The target is a protein-tyrosine phosphatase from Steinernema hermaphroditum, possibly a single domain of it.

Target sequence: MIWQEKAGSIVMLCRVEEHGKPKCAQYWPLAEGETKQCGTLSVRNIKNDPKMDKAFDYTQLEVGDGKEASILVNMFIWRDWPDKHVPAGGLGILRMLRYSRHKKDSVCIVHCSAGIGRTGTVVGLEIAMSRLEAKQPVNIYEVVKELRTRRAQAVQTEVQYVFMHRVICEYLQAKGMSHPAIKKFNTERRRGVALITFDPCEE

Starting minibinder: MTKAEKRIEELDELVYNEDSSFKEKFSYLYNALDIILKAKDKKLIKKLSEITTDFFQIFIEEYPDFDLDDIDD

In silico complex, binder last:
Amino acid sequence: MIWQEKAGSIVMLCRVEEHGKPKCAQYWPLAEGETKQCGTLSVRNIKNDPKMDKAFDYTQLEVGDGKEASILVNMFIWRDWPDKHVPAGGLGILRMLRYSRHKKDSVCIVHCSAGIGRTGTVVGLEIAMSRLEAKQPVNIYEVVKELRTRRAQAVQTEVQYVFMHRVICEYLQAKGMSHPAIKKFNTERRRGVALITFDPCEE
Amino acid sequence: MTKAEKRIEELDELVYNEDSSFKEKFSYLYNALDIILKAKDKKLIKKLSEITTDFFQIFIEEYPDFDLDDIDD
């Protein structure tokens, strides 16, 4: 898949081994400069950056088949996603997604052998954040509903669903607490603000 | 009325109250997430999503110059 899609980024939401159980194949070499053959493809570790972020590991890979020009792939590996749960904080996920978008016009592959729930949660957050950045309504229910039309059972648990809301709340809190307009507004009396009006919706 | 049901009612009143600060609304919403989750009531979770959607929209419309550049834990 990586080579066929010419992926610019990989986001891996599980480790090769979790709690003593294998979760996915170690398809890349761990040491810088090493190469691993995966069928007709060679995968070379160009560099690691263990200090890029506390929430995830980073590795740059070179992938080629010896026939076409090789591609560079940025690989982000989440460090700690508790089994059947969610990470303690979600801002690291948002940082990882921002790094993965750095390479414009490239495909980002998000995968997790621990089930579709982690992948759906992260993809759902990417959609929600894109809407937030575009100043569009952010409705997590509609985001998950749309995801499930493409991948059944995306966001498998209520914990993951609520976590998506929490991550956006944490983001707004971090930005809101330091924003000068918000500090001034909280110190002064509120000005009138038009409430958001929805079209009537069916349940 | 359950703790979760009461919390949803309080949240609904607070989010749409123009006199409440965003810090107060956010704090109440953030703390409600675990309470609503523990109730395991799909109807309440759906209601939470509706209220949260409106809260996000109200925030965006009141602070349109809000910068999304830096994210720290």

All structures and binding outcomes here were predicted by a computer model, and none was measured.

## Candidate 1: K23M, F59S, D70I

In the starting binder, the first reference, K23 on helix 2 lay against target M177, and F59 on helix 3 against target L172 and I182. D70, in the tail, grazed target R98 and K175. Predicted binding was essentially unchanged, and the swaps were dropped. In a shifted pose, M23 brushed target F185, S59 still reached L172, and I70 met A174 and K175. The ring at 59 appeared dispensable.

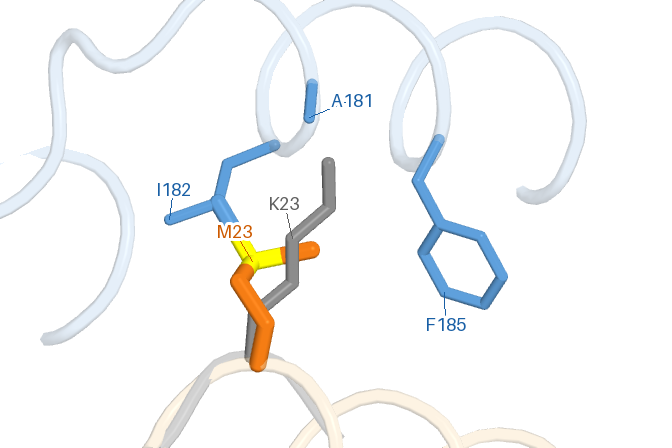
K23M near target A181, I182 and F185, with the old side chain gray, the new one orange and target residues blue. Only one of the repeated predictions is pictured each time, with dashes for its possible hydrogen bonds; the text counts only contacts that most of the models share.

## Candidate 2: S20N, S49I, D65K

Binder S49, on helix 3, hydrogen-bonded to target Y161 and H165. Of the two loop residues, D65 bonded to target H179 and S20 had no lasting partner. The predicted effect was negative, and the reference stayed. The model could not place this binder reliably. Isoleucine cannot make serine's side-chain hydrogen bonds and may have crowded the site, though the other swaps could have contributed.

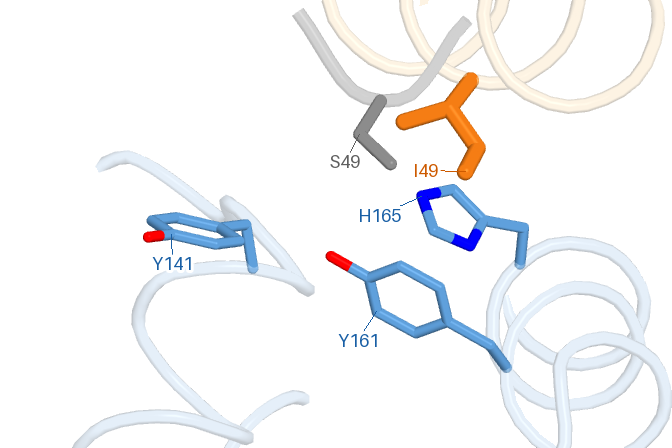
S49I with target Y141, Y161 and H165.

## Candidate 3: K25Q, Y30R, F59I

On binder helix 2, K25 had no regular partner, while Y30 rested on target R166 and E170 and hydrogen-bonded to the latter. F59 touched target L172 and I182. The model found binding about as likely as before, so nothing was kept. With the binder repositioned, R30 bonded to target Q173, I59 retained L172, and Q25 skimmed F185 and T187. Tyrosine's bond to E170 seemed replaceable.

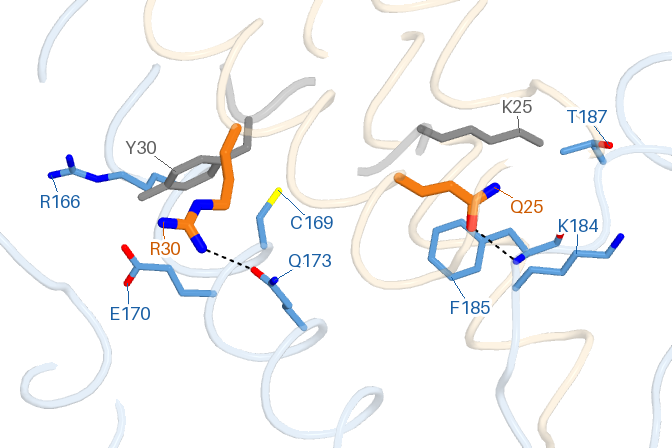
Y30R and K25Q with target R166, C169, E170, Q173, K184, F185 and T187.

## Candidate 4: Y30E, F56K

Binder Y30 lay over target R166 and E170, and F56, on helix 3, sat among target V138, I168, C169 and L172. The pair was predicted to impair binding and was discarded. No dependable pose emerged. Lysine would put a charge in a hydrophobic pocket, and glutamate could repel target E170, so either might have been responsible.

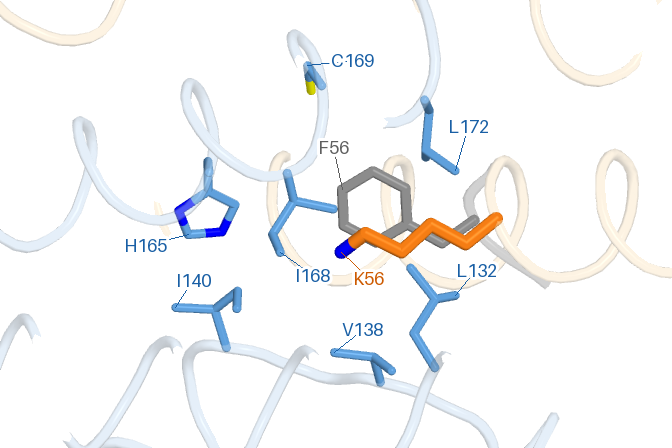
F56K with target L132, V138, I140, H165, I168, C169 and L172.

## Candidate 5: L33E, I45E, Q57V

Binder L33, on helix 2, contacted target V162, H165 and R166. On helix 3, I45 leaned on target E158 and Y161, and Q57 grazed Q136 and P137. This candidate was less likely to bind, by the model, and was set aside. Its placement was uncertain. Burying a charge at 33 was a plausible cost, as was bringing an acid toward target E158.

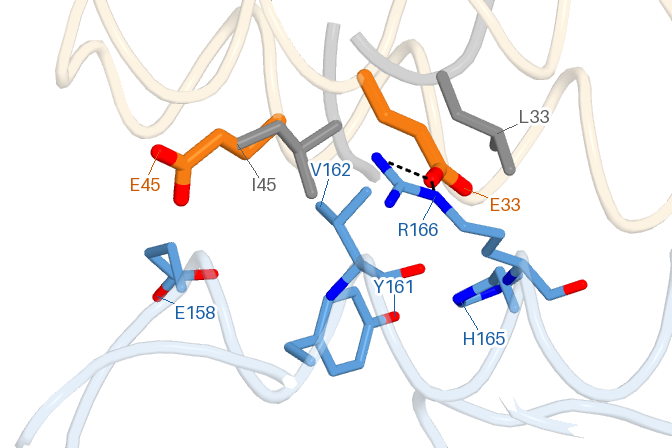
L33E and I45E with target E158, Y161, V162, H165 and R166.

## Candidate 6: D69S

D69, in the binder's acidic tail, made a backbone hydrogen bond to target R98. The swap was predicted to boost binding greatly, and this design became the reference. In the altered pose, S69 made backbone bonds to target Y171 and K175. Binder F66 and L68 engaged target K135 and binder D70 met R98, while binder D34 lost its salt bridge to R166. Because the new bonds at 69 used the backbone, the benefit was probably indirect: shedding a charge may have let the tail settle better.

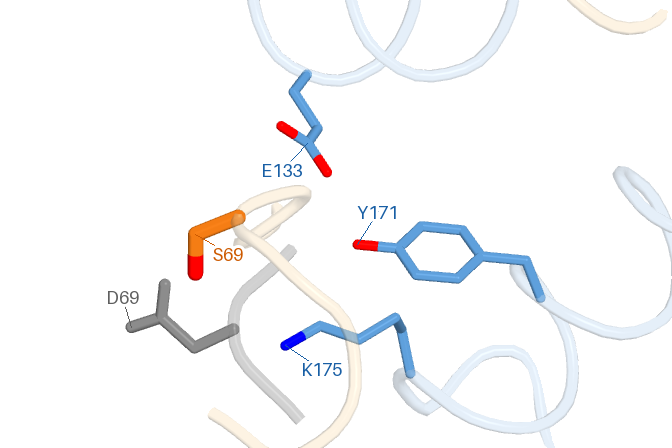
D69S with target E133, Y171 and K175.

## Candidate 7: L29I, Y30F, F66E

Binder L29 touched target C169, and Y30 lay against R166 and C169 while bonding to E170. In the tail, F66 rested on target K175 and G176, with a backbone bond to K135. The predicted effect was positive, and all three swaps entered the reference.

The binder moved, and F30 spread across target R166, C169, E170 and Q173, while I29 only brushed C169. E66 kept the backbone bond and added a salt bridge to target K175 and a hydrogen bond to H179. Binder D34 regained R166. Broader ring contact and charge pairing were both plausible contributors, but neither was isolated.

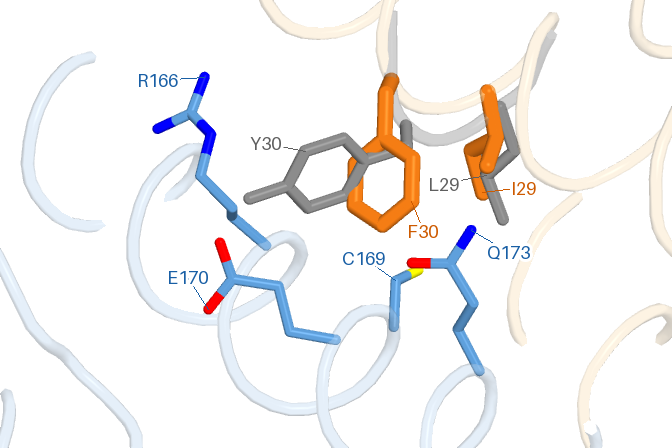
Y30F and L29I with target R166, C169, E170 and Q173.

## Candidate 8: F26Y, L48Q, F59Y

Binder F26, on helix 2, nestled among target C169, L172, Q173 and F185. On helix 3, L48 touched target H165, and F59 touched L172 and G176. Predicted binding was sharply diminished, leaving the reference in place. Y26 bonded to the backbone of target L172 and Q173 but lost C169 and F185. Y59 bonded to target H179, and Q48 scarcely reached H165. The new hydrogen bonds apparently did not repay the lost nonpolar contact, though no single swap could be blamed.

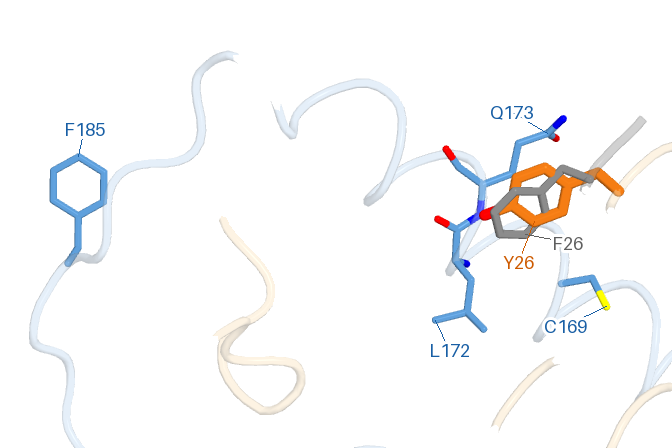
F26Y with target C169, L172, Q173 and F185.

## Candidate 9: E66L, D72T

In the binder's tail, E66 bonded to target K135, K175 and H179, while D72 had no consistent partner. The predicted effect was neutral, and neither swap was kept. L66 lay against K175 and H179 without the polar bonds, and T72 grazed K175. The salt bridge at 66 therefore seemed unnecessary, weakening it as an explanation for candidate 7.

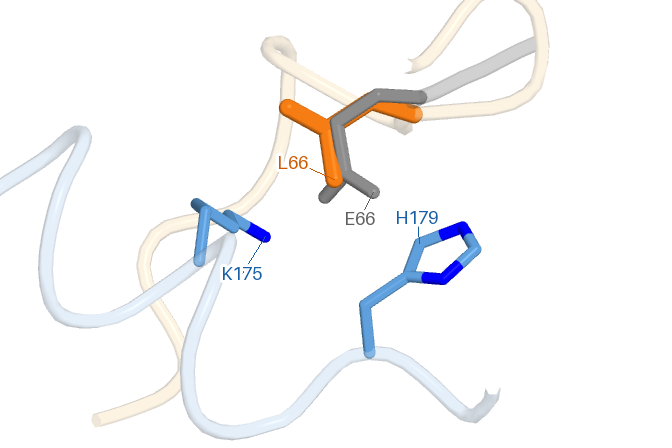
E66L with target K175 and H179.

## Candidate 10: I45R, I71L

Binder I45 touched target Y161, and tail residue I71 lay among target L94, R95, R98 and Y171. Binding was predicted to hold steady, so the reference remained. The binder shifted, with R45 contacting target E158 and Y161 and bonding through backbone to the latter. L71 kept only R98. Arginine's long, positively charged side chain may have suited the neighborhood of E158, though it brought no evident gain.

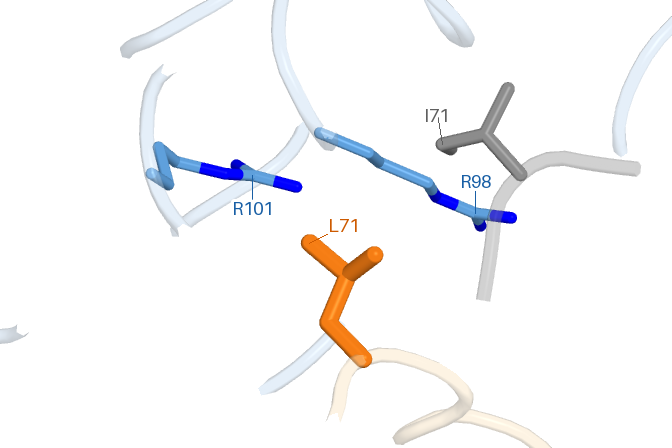
I71L with target R98 and R101.

## Candidate 11: D34H, Q57N, D65F

Binder D34, on helix 2, formed a salt bridge with target R166. Q57 skimmed target K135, Q136 and P137, and D65 by then had no stable contact. The model saw no real difference, and the swaps were left behind. In a changed pose, H34 had no regular partner, N57 met target P137, and F65 brushed K135. These positions were probably peripheral.

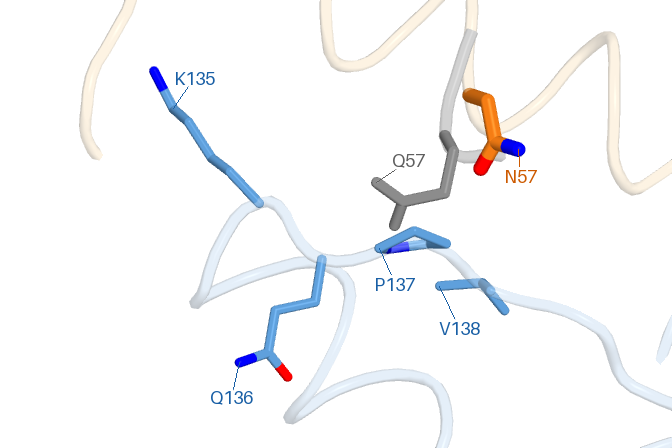
Q57N with target K135, Q136, P137 and V138.

## Candidate 12: K23L

Binder K23 touched target N186 and shared a backbone-to-backbone hydrogen bond with F185. Leucine left predicted binding level and was not adopted. It lay against both target residues without that bond. As with methionine earlier, the lysine's charge appeared to matter little.

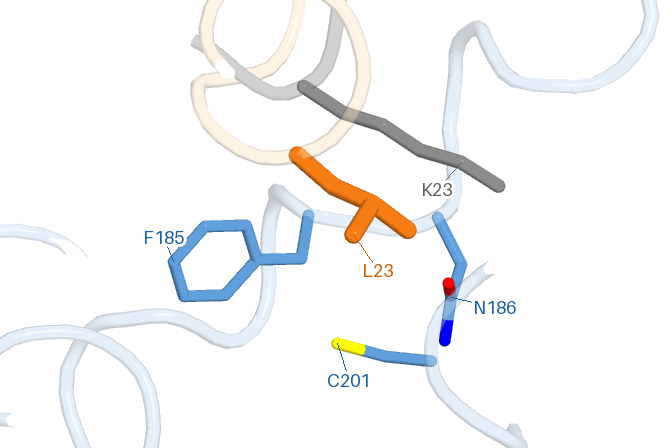
K23L with target F185, N186 and C201.

## Candidate 13: I71N

Binder I71 contacted target L94, R95, R98 and Y171. The swap was predicted neither to improve nor to impair binding, and isoleucine stayed. N71 only just reached target R98. Losing so much contact without penalty suggested that this position carried little of the interface.

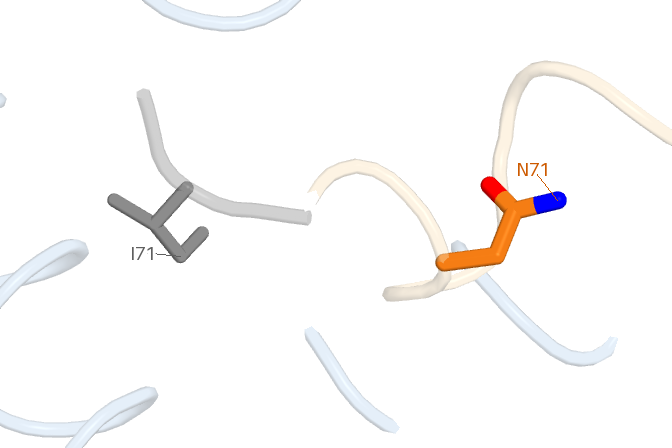
Close-up of I71N, with no target residue near enough to be drawn.

## Candidate 14: L33R, I45T

Binder L33 sat against target V162, H165 and R166, and I45 against target Y161. The predicted effect was strongly negative, and the pair was rejected. The model found no trustworthy arrangement. Both charged replacements at 33 had now accompanied losses, suggesting a need for a nonpolar residue. Both came with a swap at 45, however, and although arginine was tolerated there, threonine and glutamate might not have been.

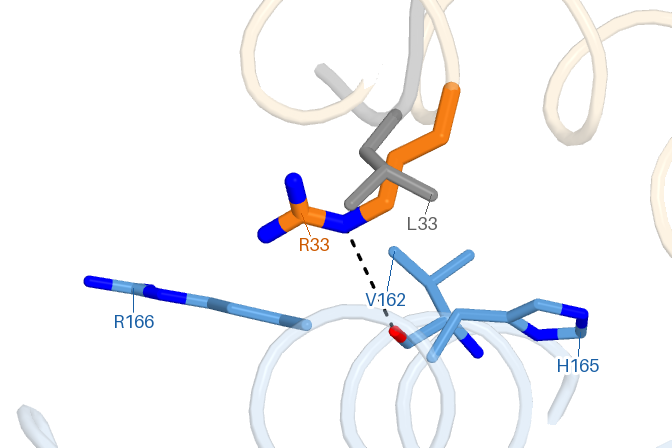
L33R with target V162, H165 and R166.

## Candidate 15: K46N, D72S

Binder K46, on helix 3, rested on target Y141, while D72 had no lasting contact. This candidate was about as likely to bind as the reference, by the model, and did not replace it. N46 lost Y141, and S72 hydrogen-bonded to target R98. Either both changes were minor or they offset each other.

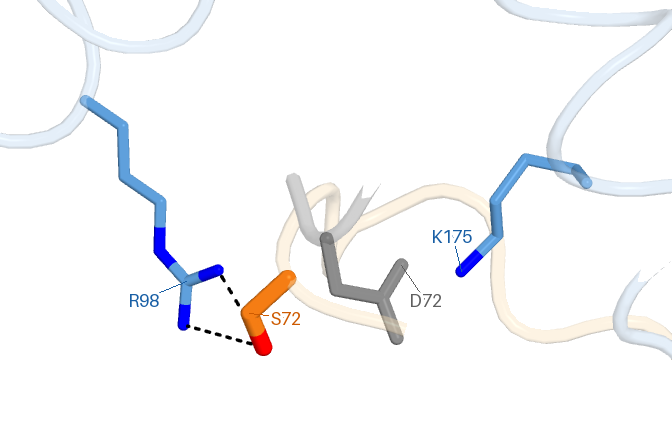
D72S with target R98 and K175.

## Candidate 16: D34W

Binder D34 paired with the charge of target R166. The predicted effect was negligible, and aspartate was retained. The binder moved, and W34 found no consistent partner. Together with the histidine variant, this suggested that the salt bridge was optional.

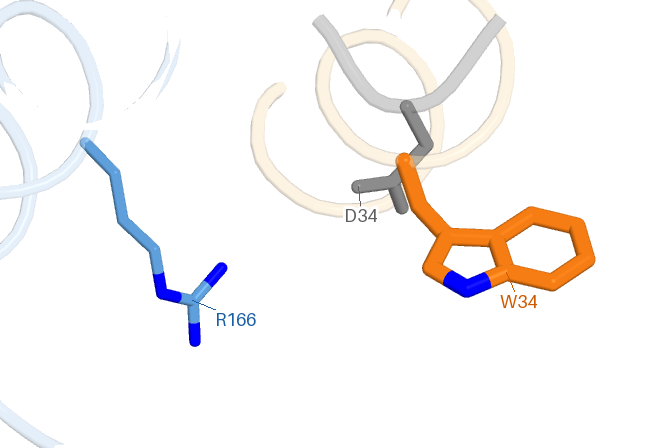
D34W with target R166.

## Candidate 17: L68Y, D72L

In the binder's tail, L68 made a backbone hydrogen bond to target Y171, and D72 still lacked a regular partner. These swaps were predicted to improve binding, and both were carried forward. Y68 kept that bond, added a backbone bond to target R98, and lay among L132, K135, Y171 and L172. L72 settled against target Y171, A174 and K175. The larger ring and the added hydrophobic side chain probably anchored the tail around Y171, though their shares could not be separated.

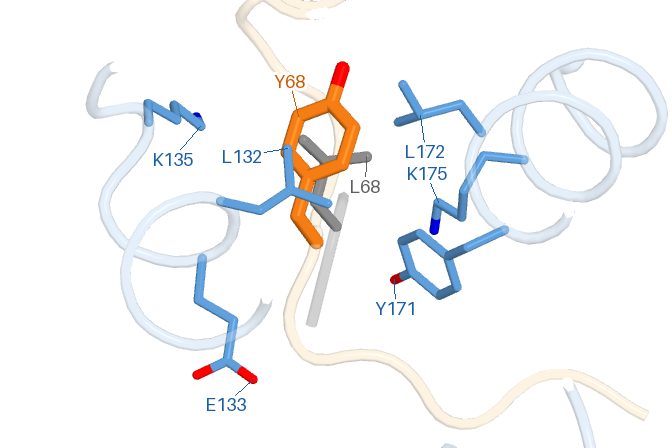
L68Y with target L132, E133, K135, Y171, L172 and K175.

## The final design and what the predictions favor

Candidate 17 was the best design overall, carrying L29I, Y30F, F66E, L68Y, D69S and D72L. The model was confident in its interface and predicted far better binding than for the starting binder.

Final minibinder: MTKAEKRIEELDELVYNEDSSFKEKFSYIFNALDIILKAKDKKLIKKLSEITTDFFQIFIEEYPDEDYSDILD

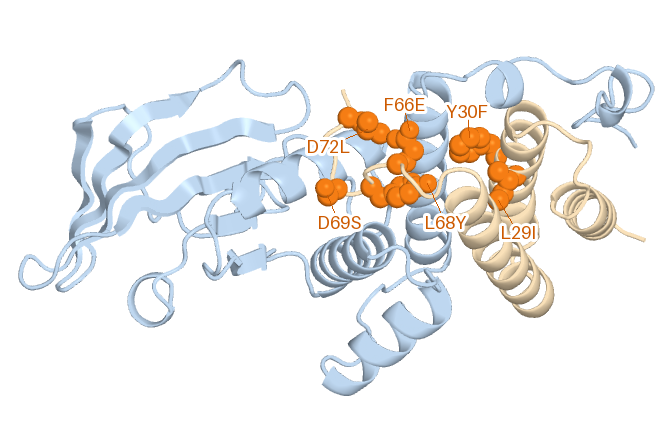
The final complex, with the target pale blue, the binder pale orange and side chains that differ from the start as orange spheres.

The predictions favored a largely nonpolar face against the target helix running from E158 to G176. Binder F26 and F56 flanked target C169 and L172, F30 covered R166 through Q173, and L33 met V162, as did the untested L37. Small, polar S49 supplied hydrogen bonds to target Y161 and H165. In the tail, the model preferred serine to aspartate at 69, the only gain traced to a single swap. It also favored an aromatic residue at 68 together with a hydrophobic one at 72, around target Y171.

Binder positions 23, 34, 46 and 71 tolerated the replacements tried, 59 accepted smaller side chains, and the salt bridges from 34 and 66 appeared optional. The predictions argued against charges at 33 or 56, acids at 30 or 45, a bulky hydrophobic residue at 49, and the combination of added polar groups at 26, 48 and 59. Each of those warnings came from swaps made together, so the risk at any one position remained an inference.